Swapping side chains in a nanobody against naphthalene 1,2-dioxygenase

The target is naphthalene 1,2-dioxygenase from Pseudomonadota, possibly a single domain of it: MSGDWIDVAAQTDLPDNDVVAVRAGNGEIALYAVDGTVYATDNVCTHGNARLCDGFLEGAEIECPLHQGRFDVRTGQALCAPLTDDLRTYPVKIADGRVFVQVG

The starting nanobody, numbered sequentially along its chain, is: QVQLVESGGGLVQAGGSLRLSCAASGFTVRYYIIAWFRRAPGKEREFVAYISPIDDATEYTDSVKGRFTISRDHAKNTVSLQMNSLRPEDTAVYYCAKYKSRGGEPFGYWGQGTRVTVSA

Modelled complex:
């Protein structure tokens, strides 16, 4: 079953080299702008109950605000201790100035 | 670029009220933590209040709970701090910030501040 594409934000609301959170269905999704490309992951850190949108994006690495561990936002890969699990990522498309994320 | 401009400060007698405003440009306040901090003369900048993205959850430092209210206006792209029952101890320069955590410490874009003076 293919997942639904959900309109989550205006492209203009997503500043370059930053992260914002949006709601997509029942989930919280973090959107990252990295050098003109938009990526998406779960917004809640796999290590603990912290929102990645509150962390610092440096290049393609998001720092969790709770434990300062980092993930690669393009792949979801956890990059250092104490992280144990990768983030889930989601397909992103841009159409008509809007950002869509595929969930499901 | 990201810019935050605070306004609404002034001189007020103890027990009075002021409403501070933070106007943002270069980003949409809806998607970020927006926080108020303050710096009293001779002291370090301290946290006052914030409002969270998505669910608009709020937090306040203990000394202002029940007296200050932070709110967000999506249409105006502003955040406000309603300050009631003001005390001389609230005298400070108040700063609005787009707040992130970096290395476990607060990090953000700061406005220039607006001065609040509460006379006895």
């Amino acid at each position: 079953m293919s997942g639904d594409w959900i309109d989550v934000a205006a492209q203009t609301d997503l500043p370059d080299n930053d992260v914002v959170a949006v709601r997509a269905g029942n989930g919280e999704i973090a959107l990252y702008a990295v050098d003109g490309t938009v990526y998406a992951t779960d917004n809640v850190c796999t290590h603990g109950n912290a929102r990645l949108c509150d962390g610092f994006l440096e290049g393609a690495e998001i720092e969790c605000p709770l434990h300062q561990g980092r993930f690669d936002v393009r792949t979801g890969q956890a990059l250092c201790a104490p992280l144990t699990d990768d983030l889930r990522t989601y397909p992103v498309k841009i159409a008509d100035g809007r950002v869509f994320v595929q969930v499901g | 670029q990201v810019q935050l401009v605070e306004s609404g400060g002034g001189l007020v007698q103890a027990g009075g009220s002021l409403r501070l405003s933070c106007a943002a440009s270069g980003f949409t306040v809806r998607y970020y933590i927006i926080a108020w901090f303050r710096r009293a003369p001779g002291k370090e900048r301290e946290f006052v209040a914030y409002i969270s993205p998505i669910d608009d959850a709020t937090e306040y430092t203990d000394s202002v709970k029940g007296r200050f209210t932070i709110s967000r206006d999506h249409a105006k792209n502003t955040v406000s701090l309603q300050m009631n029952s003001l005390r001389p101890e609230d005298t400070a320069v108040y700063y609005c910030a787009k707040y992130k955590s970096r290395g476990g410490e607060p990090f953000g874009y700061w406005g220039q501040g607006t001065r609040v003076t509460v006379s006895a």

All structures and binding outcomes here come from computer predictions, not measurements.

What is the expected effect of the CDR3 swap S101N on binding? It is expected to diminish binding greatly. The binder's Ser101 makes backbone hydrogen bonds with target Asp54 and Phe56 and rests against Pro65. With asparagine, no reliable complex emerges, so the cause is unclear. The starting design remains the reference, on which swaps are made and judged.

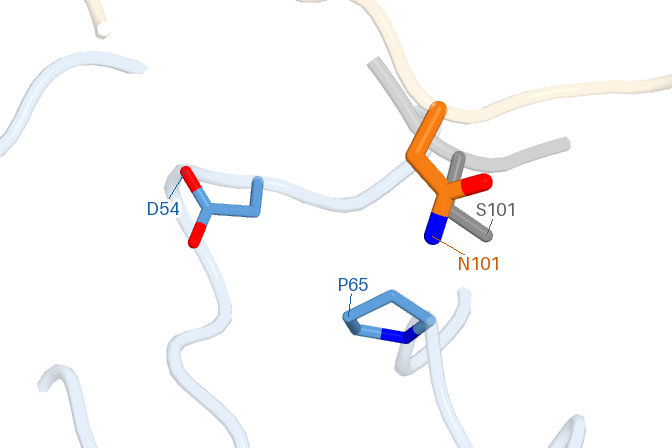
S101N beside target Asp54 and Pro65, with the old side chain gray, the new one orange and target residues blue. Each close-up shows one of several predicted models, with close polar atoms joined by dashes; some don't hold up in repeat predictions, and the text doesn't count them.

Weaker or stronger: the binder with Y32I and G104S? Much weaker, by prediction. In CDR1, Tyr32 lies against target Pro15 and Val20 and hydrogen-bonds to Asp18, while CDR3's Gly104 only grazes the target. The variant cannot be placed reliably, and neither swap can be blamed alone.

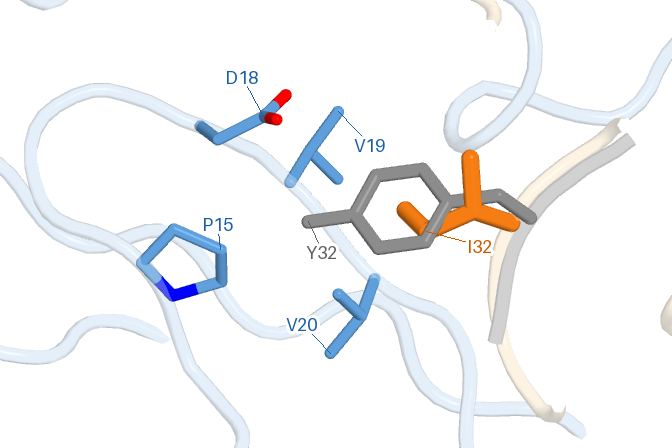
Y32I overlaid on the reference pose, near target Pro15, Asp18 and Val20.

What happens to affinity when Y31K and G103H are introduced? Predicted affinity falls sharply. CDR1's Tyr31 covers target Val20 and Val22 and hydrogen-bonds to Asp13, and the backbone of CDR3's Gly103 bonds to target Glu63. The variant's position is too uncertain to show what replaces these contacts.

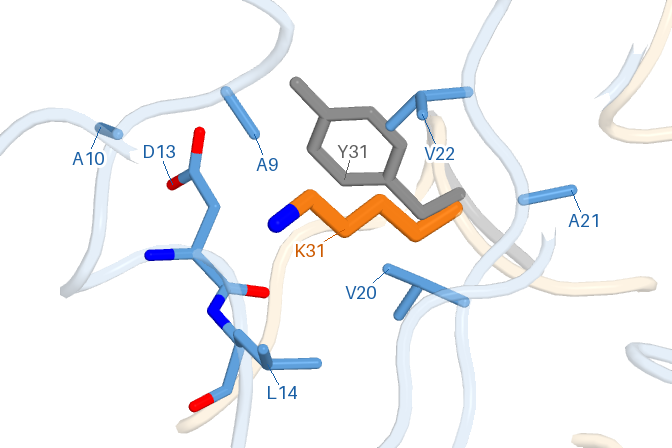
Y31K overlaid on the reference pose, near target Asp13, Val20 and Val22.

What do Y32F and G103Q do to affinity? They lower predicted affinity greatly. Phenylalanine lacks the hydroxyl that can bond to target Asp18, and glutamine restricts the backbone more than glycine. Either could matter, but there is no dependable complex to inspect.

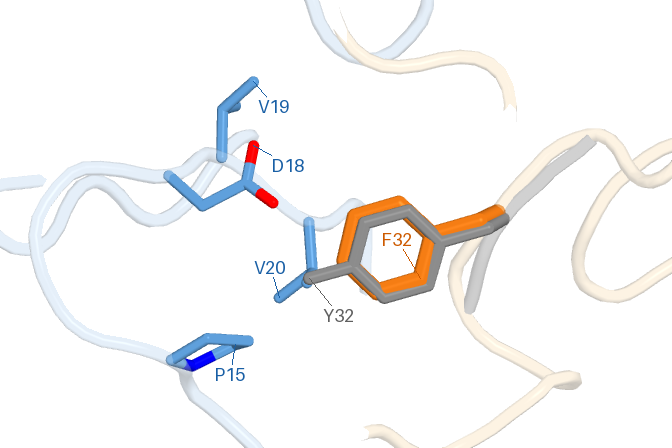
Y32F overlaid on the reference pose, near target Pro15, Asp18 and Val20.

How are I33S and F107H expected to affect binding? They are expected to enhance it greatly. In CDR1, Ser33 hydrogen-bonds to target Asp54, plausibly suiting that carboxylate better than the nonpolar isoleucine does. In CDR3, His107 keeps the contact with target Phe56. The binder also gains a backbone bond from Tyr31 to target Ala21 and a salt bridge from Asp55 to target Arg23, though its Lys100 and Ser101 lose some contacts. The swaps share the credit, and both enter the reference.

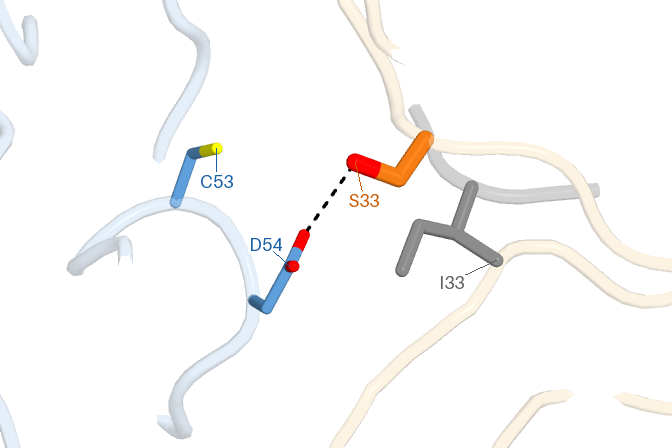
I33S beside target Cys53 and Asp54.

Is the binder weaker or stronger with R102V and G103Y? It is predicted to be weaker. CDR3's Arg102 forms salt bridges with target Glu58 and Glu63, whereas valine only touches Phe56. The binder's Tyr103 keeps the backbone bond to target Pro65 and adds contacts with His67 and Gln68, perhaps too little to offset the lost charge pairing.

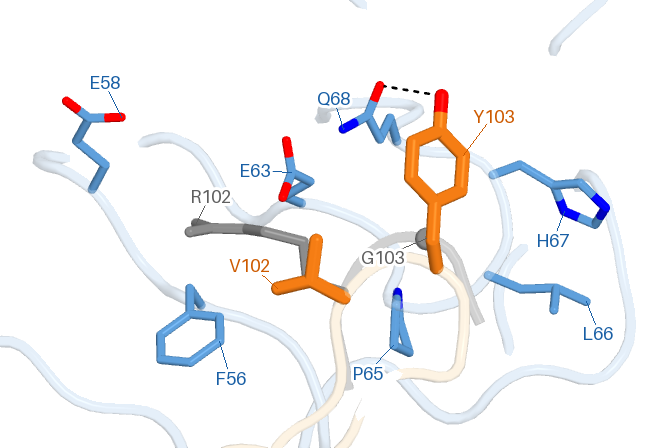
R102V and G103Y among target Phe56, Glu58, Glu63, Pro65 and Gln68.

What happens to affinity with R102K? Predicted affinity holds steady. Lysine retains the contact with target Phe56 and the bridge to Glu63. It loses target Glu58 and Gln68 but also avoids the like charge of Arg70, so the effects may cancel. The reference keeps arginine.

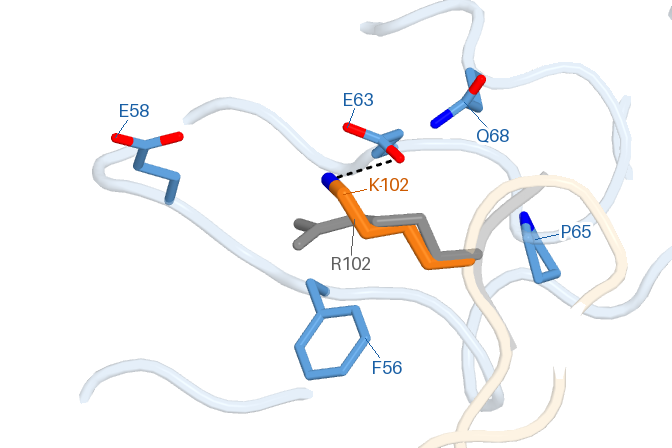
R102K near target Phe56, Glu58 and Glu63.

What does T28L do to affinity? It raises predicted affinity. This CDR1 position trades a hydrogen bond to target Asp13 for packing against the same residue. Leucine is no obvious partner for aspartate, and the contacts do not explain the gain. Leu28 joins the reference.

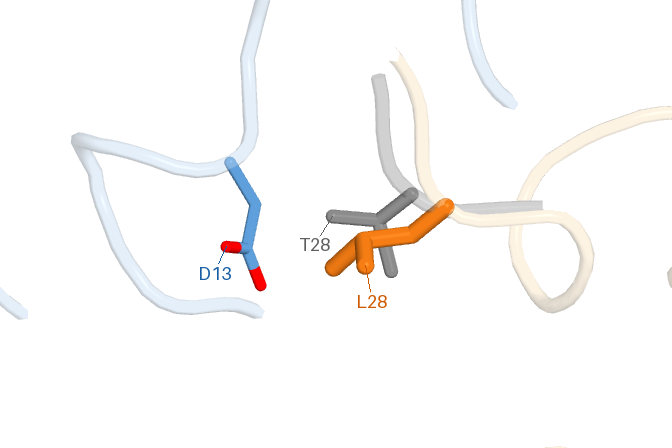
T28L beside target Asp13.

What effect on binding is expected from Y99V? A large loss is expected. CDR3's Tyr99 leans on target Asp54, which the shorter valine hardly reaches. Salt bridges to target Asp18, Arg23 and Arg51 also disappear, suggesting that the ring helps seat the wider interface.

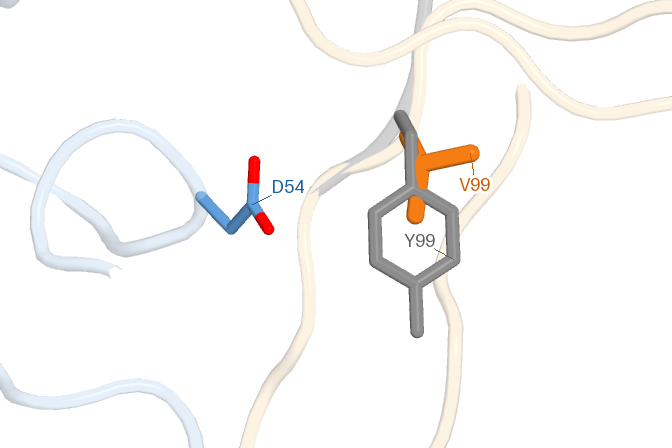
Y99V beside target Asp54.

Weaker or stronger: the binder with S33Y and R102K? Far weaker in the prediction, with no trustworthy placement on the target. Since R102K alone is neutral in an earlier step, suspicion falls on the tyrosine, whose ring may not fit where serine bonds to target Asp54.

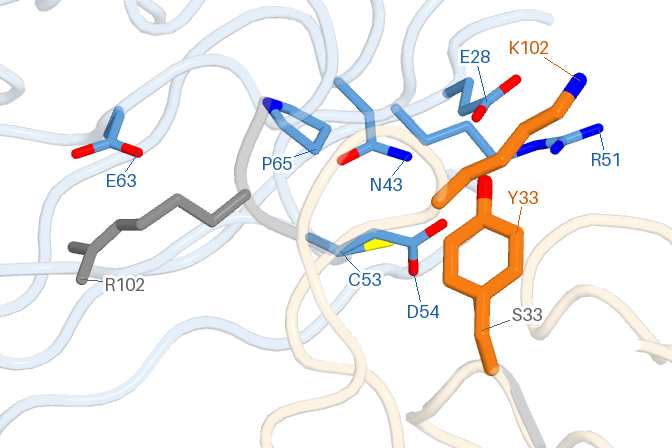
S33Y and R102K overlaid on the reference pose, near target Arg51, Asp54 and Glu63.

What happens to affinity when L28T and S101I are introduced? Modelled affinity falls. The binder's Thr28 regains its hydrogen bond to target Asp13, and its Ile101 keeps the backbone bond to target Asp54 while touching Pro65. A salt bridge from binder Glu59 to target Arg51 is lost. Undoing T28L may account for the decline, leaving isoleucine's part uncertain.

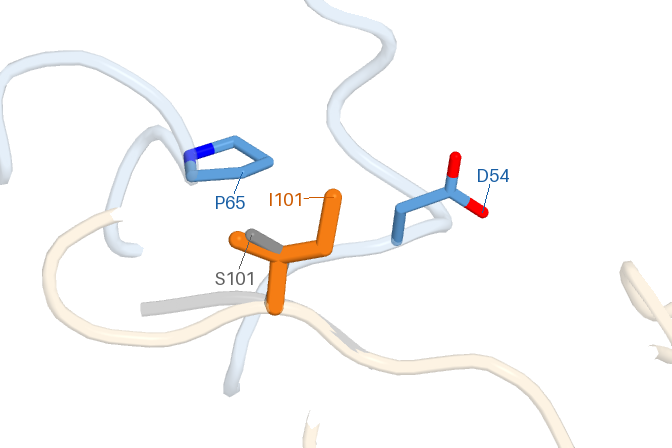
S101I beside target Asp54 and Pro65.

What do L28P and S52I do to affinity? They lower computed affinity. The binder's Pro28 still touches target Asp13, and CDR2's Ile52 presses on target Arg51, which serine only skims. However, that arginine loses its links to binder Tyr50 and Glu59, so nonpolar bulk may be displacing better partners.

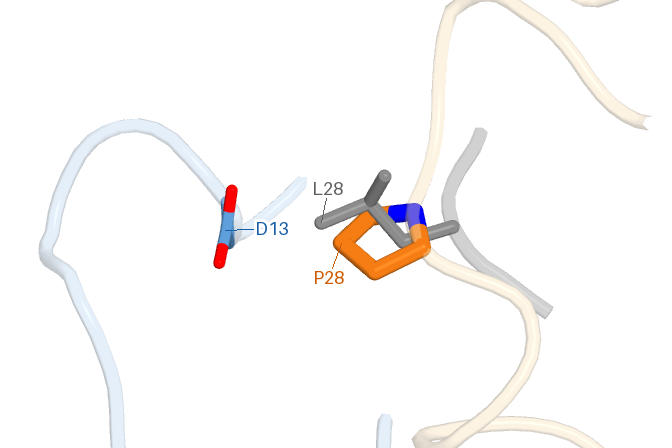
L28P beside target Asp13.

What is the expected effect of Y31I and K100I? Binding is expected to diminish greatly. Of Tyr31's broad footprint, the binder's Ile31 keeps only target Val20. CDR3's Lys100 pairs with target Asp18 and bonds to the backbone of Cys53 and Gly55, which an isoleucine side chain cannot do. Both losses plausibly contribute.

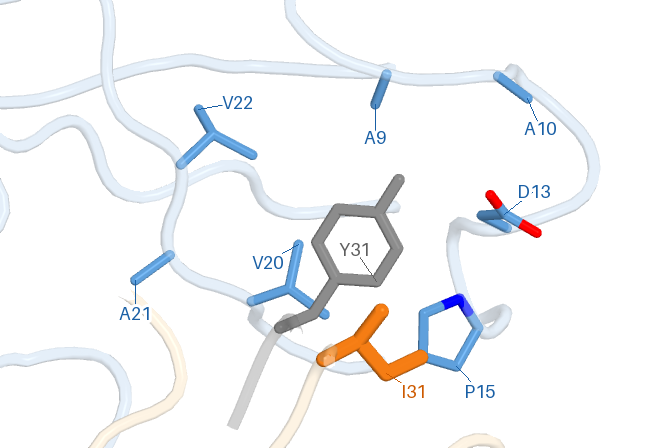
Y31I near target Ala9, Asp13, Val20 and Val22.

Is the binder weaker or stronger with S33R and I54V? Stronger, by prediction. The binder's Arg33 replaces the hydrogen bond to target Asp54 with a salt bridge, despite the nearby positive charge of target Arg51. CDR2's Val54 preserves the packing on target Ala21, Val22, Arg23 and Glu28 and adds a backbone hydrogen bond to Arg23, which loses its bridge to binder Asp55. Either swap may drive the gain, and both enter the reference.

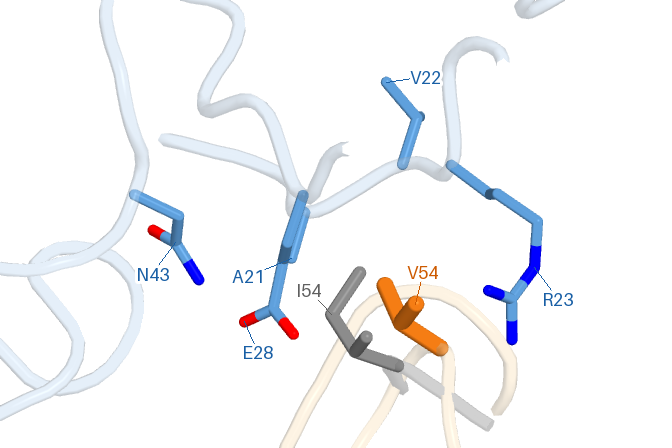
I54V against target Ala21, Val22, Arg23 and Glu28.

What happens to affinity with K100T and H107I? Predicted affinity drops steeply. The binder's Ile107 still meets target Phe56, but its Thr100 loses lysine's bonds to target Asp18, Cys53 and Gly55. As with K100I, the missing long, charged side chain is a likely cause, though neither step isolates it.

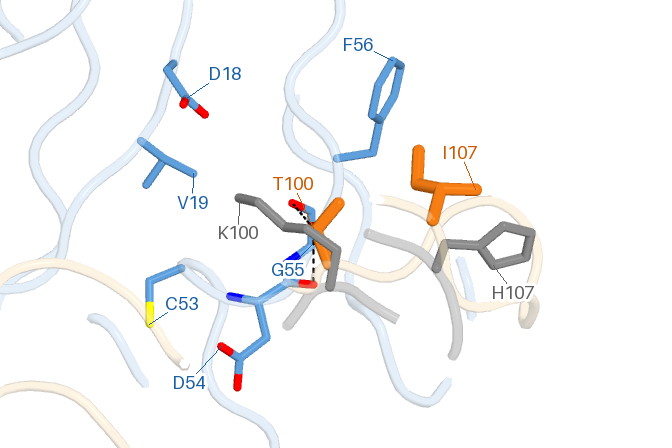
K100T and H107I near target Asp18, Cys53, Gly55 and Phe56.

What does Y99D do to affinity? It lowers modelled affinity greatly. Like valine, aspartate scarcely reaches target Asp54, and CDR1 loses hydrogen bonds to target Val19 and Ala21. Charge repulsion may contribute, but loss of the ring fits both results.

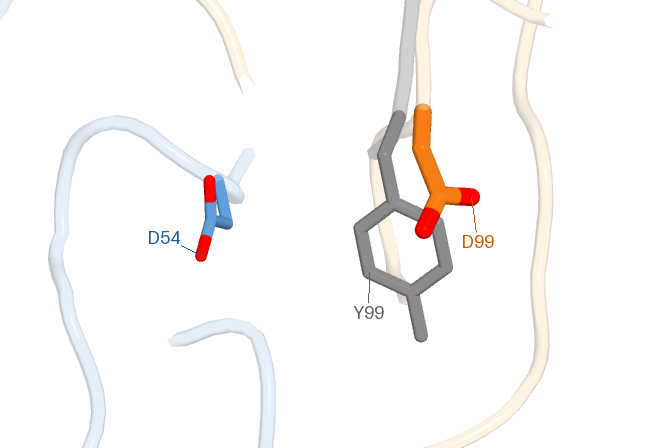
Y99D beside target Asp54.

How are S101Y and G103N expected to affect binding? They are expected to diminish it greatly. The binder's Tyr101 gains a backbone bond to target Phe56 and its Asn103 one to target Glu63, but both positions lose their hydrogen bonds to target Pro65. CDR1 also loses bonds to target Val19 and Ala21, suggesting that the binder shifts.

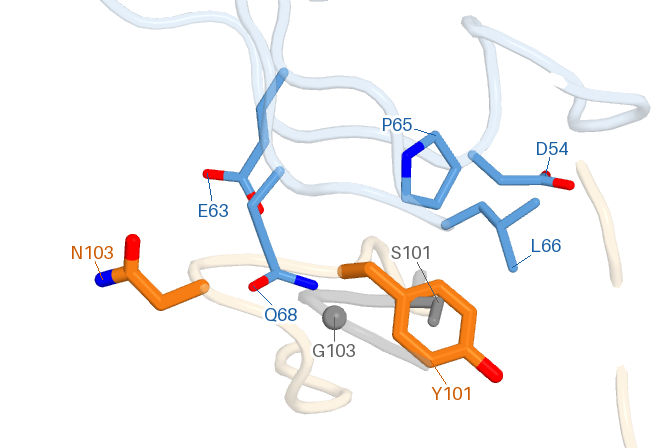
S101Y and G103N near target Asp54, Glu63 and Pro65.

The best design overall, predicted to bind far better than the start, carries T28L, I33R, I54V and F107H: QVQLVESGGGLVQAGGSLRLSCAASGFLVRYYRIAWFRRAPGKEREFVAYISPVDDATEYTDSVKGRFTISRDHAKNTVSLQMNSLRPEDTAVYYCAKYKSRGGEPHGYWGQGTRVTVSA

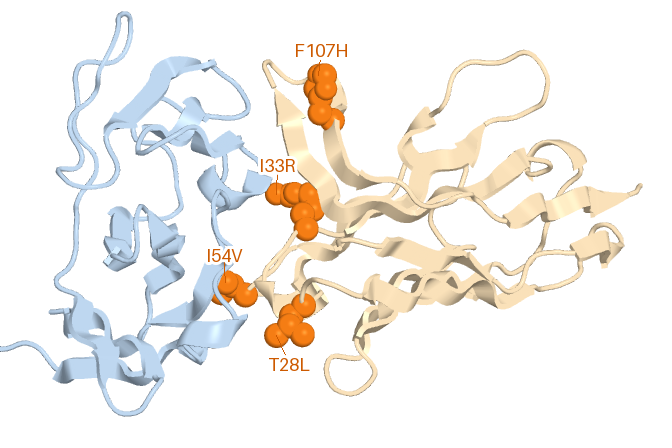
The final complex, with the target pale blue, the binder pale orange and side chains that differ from the start as orange spheres.

The predictions favor a binder that meets this target's acidic residues with positive charge: Lys98 and Lys100 for target Asp18, arginine or lysine at 102 for target Glu63, and Arg33 for target Asp54, where a small hydrogen-bonding serine also serves. They favor tyrosines at binder positions 31 and 32, over the patch around target Val20, and at 99, against target Asp54. Leucine is preferred to threonine at binder position 28, while the binder's Val54 and His107 supply packing in the best design. Ser101 and Gly103 are best retained, holding CDR3 along the target's backbone at Asp54 and Pro65.

The predictions disfavor short side chains at binder position 99, uncharged ones at 100, tyrosine at 33, isoleucine at 52, and larger residues at 101 and 103. Only positions 28, 99, 101 and 102 are tested by single swaps, so the other preferences are more tentative.